# Reading the interface of a minibinder for 5-formyltetrahydrofolate cyclo-ligase

The starting design is a 64-residue minibinder whose two helices lie across loops and strands of its target, 5-formyltetrahydrofolate cyclo-ligase from Eubacteriales. Structures and outcomes alike are computed: a model's assessment of the interface settles each comparison, and nothing is measured.

Target sequence: MGKGELRKDVLKARGSLSPVEVAEKSKRILTRVLSLEEFHRARTLMAYVDFRNEVQTGALIAESMARGKRVAVPVTDVAGRRLTPSLLLDYPGDLAPGTWGILEPRPECLRPLEPQELDLVVVPGVAFDLKGNRLGYGGGFYDRFLPRTRPDTVWLALAFELQIRPQVYAGPHDCPVHIVVTEERVVYTRW

Starting design: SKTKSFEEGFLDLKKEFDALRARYDRGELNSAELLRLLKEALNRFRNTYADDFEDDYRRYVLGE

Modelled complex:
Amino acid sequence: MGKGELRKDVLKARGSLSPVEVAEKSKRILTRVLSLEEFHRARTLMAYVDFRNEVQTGALIAESMARGKRVAVPVTDVAGRRLTPSLLLDYPGDLAPGTWGILEPRPECLRPLEPQELDLVVVPGVAFDLKGNRLGYGGGFYDRFLPRTRPDTVWLALAFELQIRPQVYAGPHDCPVHIVVTEERVVYTRW
Amino acid sequence: SKTKSFEEGFLDLKKEFDALRARYDRGELNSAELLRLLKEALNRFRNTYADDFEDDYRRYVLGE
Repeated sequence: MGKGELRKDVLKARGSLSPVEVAEKSKRILTRVLSLEEFHRARTLMAYVDFRNEVQTGALIAESMARGKRVAVPVTDVAGRRLTPSLLLDYPGDLAPGTWGILEPRPECLRPLEPQELDLVVVPGVAFDLKGNRLGYGGGFYDRFLPRTRPDTVWLALAFELQIRPQVYAGPHDCPVHIVVTEERVVYTRW
Repeated sequence: SKTKSFEEGFLDLKKEFDALRARYDRGELNSAELLRLLKEALNRFRNTYADDFEDDYRRYVLGE
């Protein structure tokens, strides 16, 4: 089984979760994230805005802002295959539908940050192993983005247990995450 | 079945977002209600144009 077949398998499995299951599992994941020292220390973080059956990040974003953290969301430059962090001031009021129907900041609400300003990046993915290797959606956006952060920036993945796989076919250019949080556990991979 | 083009449907979605934002700005919706309604509108749009999104998503995002 290669990367493409693994993506299809995991996306099908994740797609079978009901909205209630997604919400309940995402709440358990959030509880675990809120207890991490890496989260408490982070003053500036980037989190993806969930879509469909991804682990939901809305409560994480809202809670982070309520605690006085700076929260950025990614803006996609499809032509350049690039992500830019953009600071939120009003969540979700700053957001509108953008590329691929994913919520992004409205043009008048673009507030770019340099990747080096981020203390923590919440990283999406299709599948993960327990060593932090990640199978993404195939565009390479995060693999190109993550090396631009600081050496001490924490890369945190959120995943349902069904996304944890023994083999994700990591290549030499992939960027393993440092922490994986599921509805059942916290896994430190390179710490 | 859809009666509008993808482009027309996307413009309708943007109008719905603007209307929801205006209700939020007037205090008629809180942040959680706004997020829920925006996600619902986006889900309806994607379901109406699912074939368009499925092919584009696989080609441009998954690299297939």

On the binder's first helix, Phe10, Leu13 and Phe17 gather around target Pro97, while Arg21 and Tyr24 reach the target loop containing Asp90 and Gly93. The second helix covers target Pro92 with Leu34, Leu35 and Leu38, then runs past target Gly101, Phe51 and Trp100 to Tyr137.

Each variant is compared with the parent sequence, meaning the best design so far. All replacements are in the binder.

## 1. L35I

What happens when binder Leu35, on the second helix, becomes its isomer isoleucine?

Prediction: L35I is expected to hurt. Leucine rests against target Pro92, whereas the variant cannot be placed reliably on the target. Isoleucine is just as hydrophobic but branches closer to the backbone, so shape may matter here.

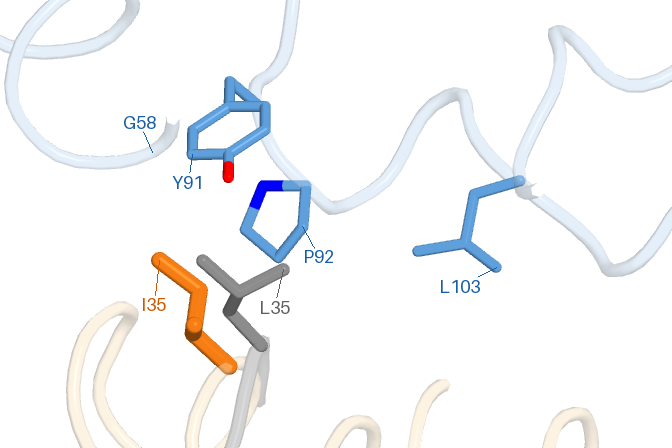
L35I is shown with the old side chain in gray, the new one in orange, and target residues including Tyr91 and Pro92 in blue. Here and below, any dashes link polar atoms that lie close in one sampled model; the text counts only contacts that most of the models share.

## 2. L35A

How does a small alanine fare at the same position?

Prediction: L35A also scores below the parent sequence, again without a dependable pose. Alanine suits a helix but probably falls short of target Pro92. Together, the two variants suggest that this spot needs both the reach and the shape of leucine.

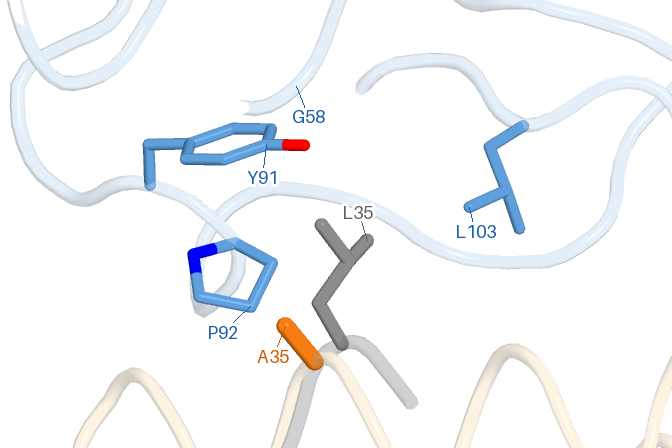
L35A appears with target Gly58, Tyr91, Pro92 and Leu103.

## 3. L42S

What follows from putting a polar serine in place of binder Leu42, midway along the second helix?

Prediction: L42S scores about level with the parent sequence and is not kept. Leucine's packing on target Gly101 gives way to a hydrogen bond with that residue's backbone. Binder Phe45 and Arg46 also pick up contacts with the same glycine, which may offset the lost hydrophobic surface.

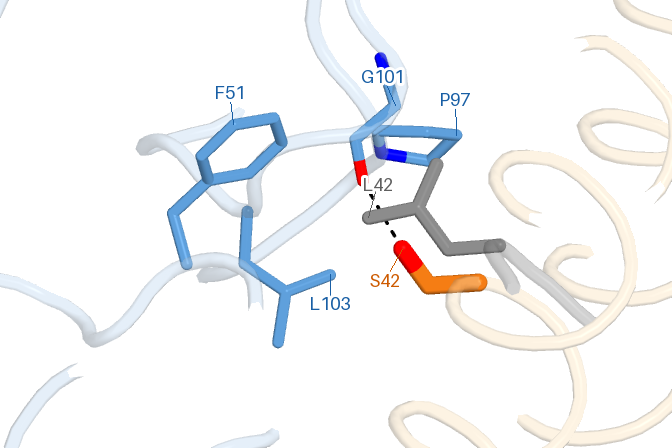
L42S is drawn with target Phe51, Pro97, Gly101 and Leu103.

## 4. F17L

How does leucine compare with the ring of binder Phe17, on the first helix?

Prediction: F17L is expected to hurt. Phenylalanine spans target strand residues Ala96, Pro97 and Leu103, and with leucine the binder's placement becomes uncertain. A smaller side chain plausibly covers too little of this nonpolar patch.

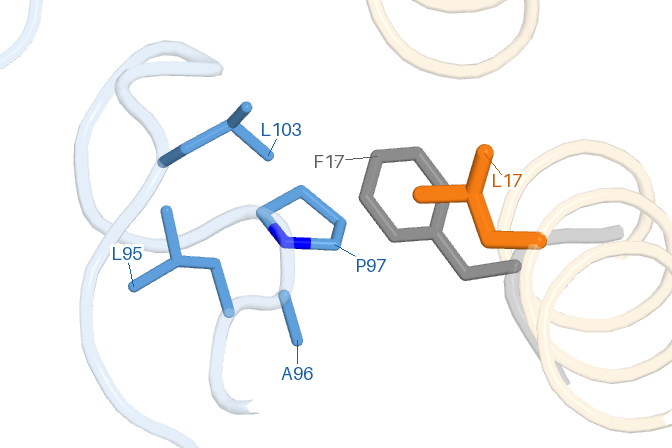
F17L is shown beside target Leu95, Ala96, Pro97 and Leu103.

## 5. R21W

What is the effect of exchanging binder Arg21, a turn further along, for tryptophan?

Prediction: R21W scores below the parent sequence. Arginine lies against target Gly93 and Arg106, despite sharing the latter's positive charge. Tryptophan removes that repulsion but yields no trustworthy pose, perhaps because a rigid ring fits less well than a long, flexible chain.

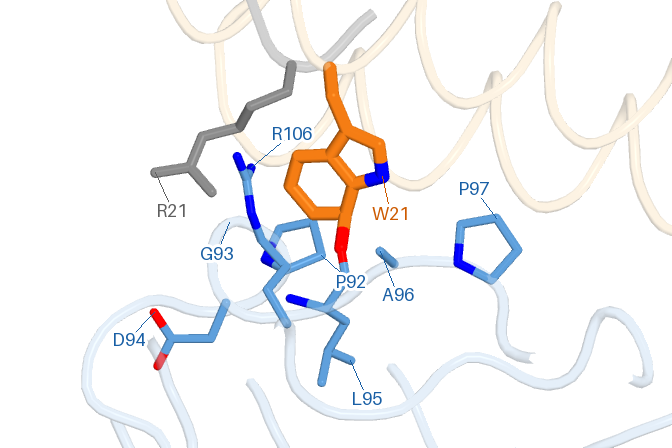
R21W appears among target residues including Gly93, Asp94 and Arg106.

## 6. D56F

Does it matter if binder Asp56, late in the second helix, becomes phenylalanine?

Prediction: D56F makes little difference, so aspartate stays. Either side chain leans on target Trp100. Binder Tyr57 gains contact with target Phe51, and binder Glu64 forms a salt bridge with target Lys8, yet these additions bring no net benefit.

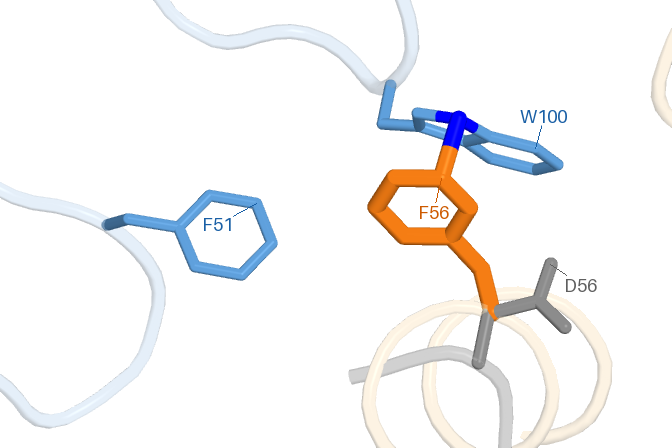
D56F is shown with target Phe51 and Trp100, the old binder overlaid on the new pose.

## 7. Y24F

What happens when binder Tyr24, on the first helix, loses its hydroxyl?

Prediction: Y24F is expected to hurt. Tyrosine both touches target Asp90 and hydrogen-bonds to it, while the phenylalanine variant has no well-defined position on the target. Since only the hydroxyl differs, that hydrogen bond is the likely reason.

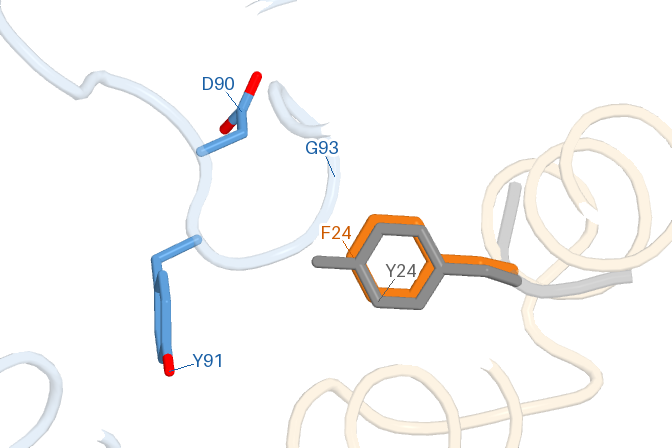
Y24F is drawn beside target Asp90, Tyr91 and Gly93.

## 8. L62Q

How does the design respond to glutamine in place of Leu62, near the binder's C-terminus?

Prediction: L62Q leaves the standing about the same and is set aside. Leucine only grazes target Arg7 and Tyr137, and glutamine makes no lasting contact. Although the binder shifts, there seems to be little to lose at this position.

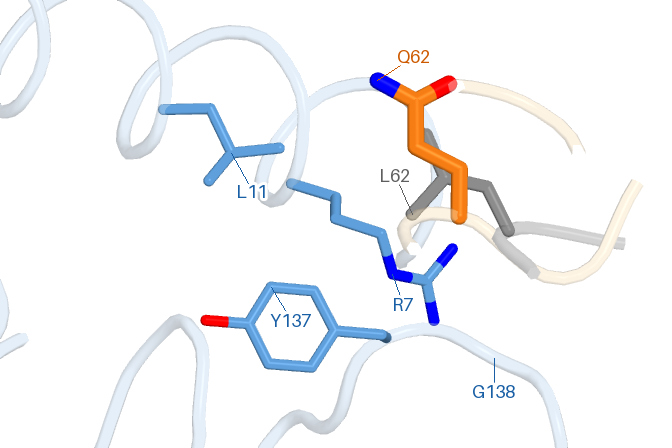
L62Q appears with target Arg7, Leu11, Tyr137 and Gly138.

## 9. R46F

What comes of replacing binder Arg46, on the second helix, with phenylalanine?

Prediction: R46F is expected to be neutral, and arginine remains. Both residues meet target Phe51. Phenylalanine removes a like charge near target Arg52 and touches Gly101, but gives up a hydrogen bond to the backbone of target Trp100. The binder moves, and its Tyr57 reaches that tryptophan. These gains and losses may cancel.

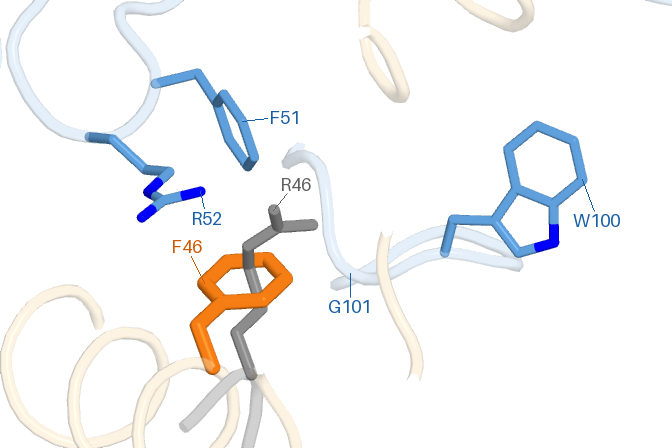
R46F is shown with target Phe51, Arg52, Trp100 and Gly101.

## 10. F45W and Y60K

What happens when two second-helix residues change together, Phe45 to tryptophan and Tyr60 to lysine?

Prediction: F45W with Y60K scores above the parent sequence, and both are carried forward. Binder Phe45 has no consistent contact, whereas the larger Trp45 reaches target Trp100 and Gly101. Binder Tyr60 rests on target Trp100, while Lys60 only brushes it and target Val78 and Arg81.

Nearby, binder Asp56 leaves target Trp100, and binder Tyr57 settles against that ring and hydrogen-bonds to the backbone of target Tyr137. The new tryptophan's packing is a plausible contributor, but neither replacement is tested alone, so the credit belongs to the pair.

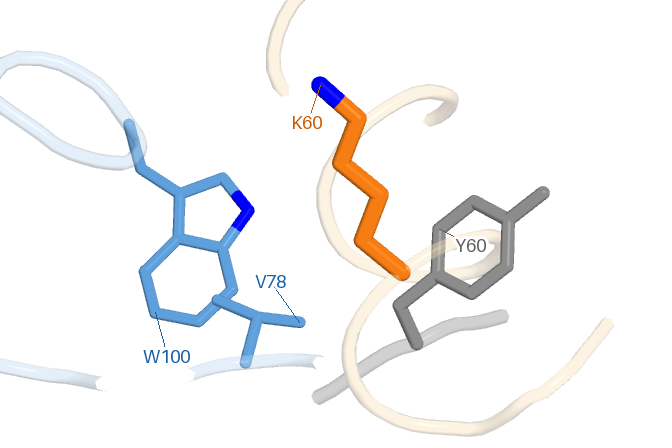
Y60K is drawn with target Val78 and Trp100.

## 11. L42Q

In the new parent sequence, how does glutamine fare in place of binder Leu42?

Prediction: L42Q neither helps nor hurts appreciably, so leucine stays. Like serine, glutamine trades packing on target Gly101 for a hydrogen bond to its backbone, and it also touches target Phe51. This position appears to accept either nonpolar packing or a polar link to the backbone.

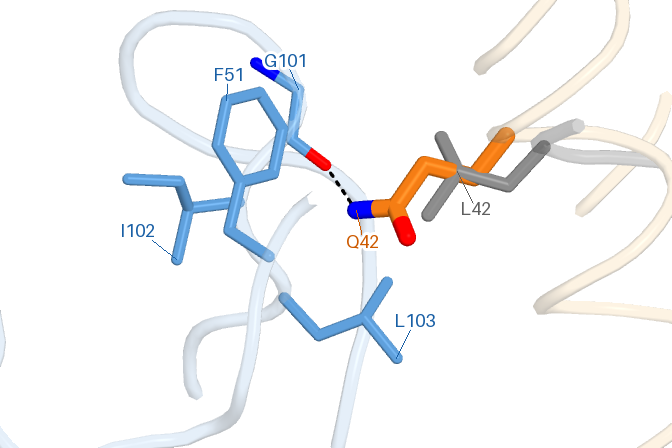
L42Q appears beside target Phe51, Gly101, Ile102 and Leu103.

## 12. R21E

What does reversing the charge of binder Arg21 do?

Prediction: R21E scores far below the parent sequence. Arginine sits against target Arg106, so glutamate might seem to offer a salt bridge, yet no credible pose emerges. The contacts do not explain a loss this large. With tryptophan also disfavored, arginine's length or its charge near the acidic target residues Asp90 and Asp94 may matter more than the repulsion.

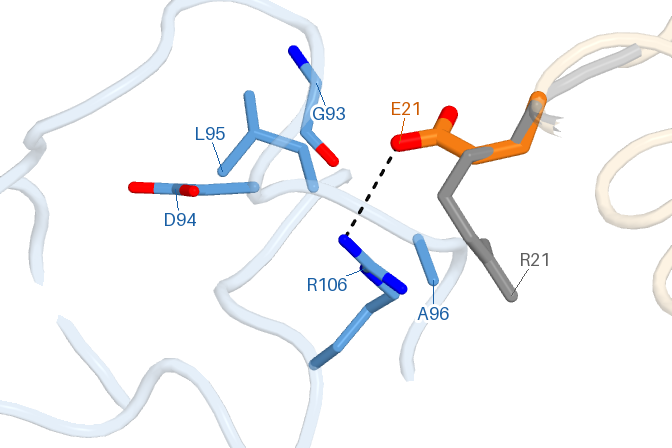
R21E is shown with target residues including Gly93, Asp94 and Arg106.

## 13. L38Y

How does tyrosine compare with binder Leu38, on the second helix?

Prediction: L38Y is expected to help and joins the parent sequence. Tyrosine preserves leucine's contact with target Pro92 and adds a hydrogen bond to target Arg106. Binder Asp18 also forms a salt bridge with that arginine, and binder Arg21 regains contact with target Gly93. A ring with a polar tip seems to suit a site where proline and arginine lie close together.

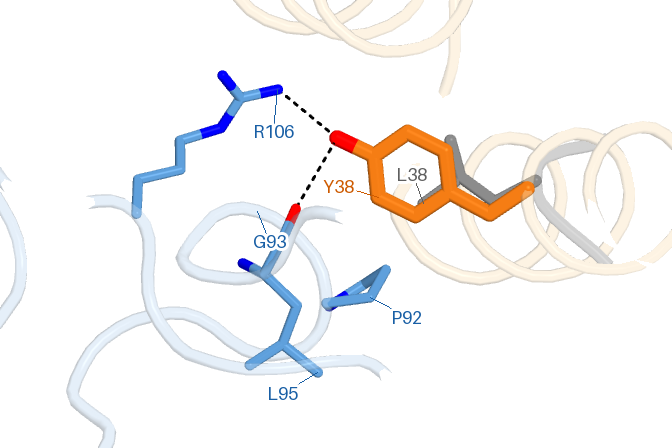
L38Y is drawn with target Pro92, Gly93, Leu95 and Arg106.

## 14. F53I

What happens when binder Phe53, further along the second helix, becomes isoleucine?

Prediction: F53I scores far above the parent sequence and is carried forward. Phenylalanine touches target Phe51, Arg52 and Trp100. Isoleucine keeps only the tryptophan contact, and binder Asp56 returns to that ring. The smaller side chain may relieve crowding, though the contacts alone do not account for so large a gain.

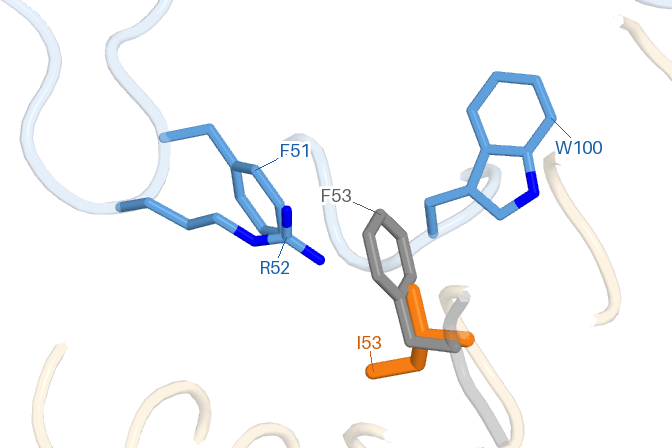
F53I appears with target Phe51, Arg52 and Trp100.

## 15. D25K

What is the effect of turning binder Asp25, on the first helix, into lysine?

Prediction: D25K roughly ties with the parent sequence and is not adopted. Neither side chain keeps contact with the target, which probably explains the tolerance. Nearby contacts rearrange, and binder Tyr38 loses its hydrogen bond to target Arg106, hinting that this bond alone does not explain the benefit of L38Y.

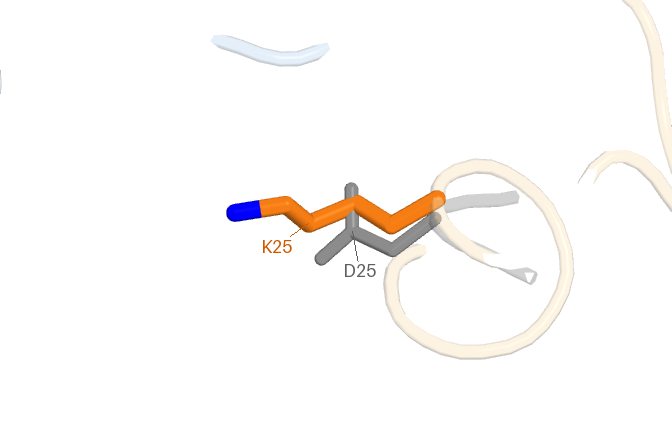
D25K is shown with no target residue near enough to be drawn.

## What the predictions favor

The best design carries L38Y, F45W, F53I and Y60K. It scores far above the start, and its interface is predicted with confidence.

Final design: SKTKSFEEGFLDLKKEFDALRARYDRGELNSAELLRLYKEALNRWRNTYADDIEDDYRRKVLGE

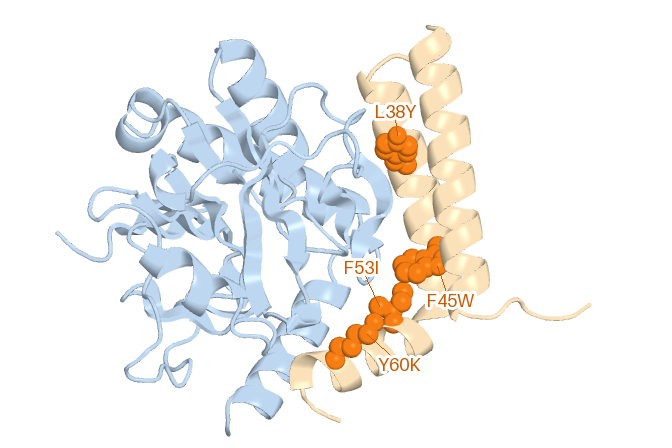
The whole final complex is shown with the target in pale blue, the binder in pale orange, and side chains that differ from the start as orange spheres.

On the binder's first helix, the predictions favor an aromatic Phe17 over target Ala96, Pro97 and Leu103, a long, basic Arg21 beside target Gly93 and Arg106, and the hydroxyl of Tyr24 at target Asp90. On the second helix, they favor Leu35 and Tyr38 around target Pro92.

Around target Trp100, the preferred binder has a large Trp45, introduced together with Lys60, and a compact hydrophobic Ile53, with Asp56 and Tyr57 also against the ring. Binder positions 25, 42, 46, 56 and 62 tolerate the replacements tried without gaining from them.

The changes to avoid in the binder are shortening or rebranching Leu35, reducing Phe17 to leucine, removing the hydroxyl of Tyr24, and replacing Arg21 with tryptophan or, above all, glutamate.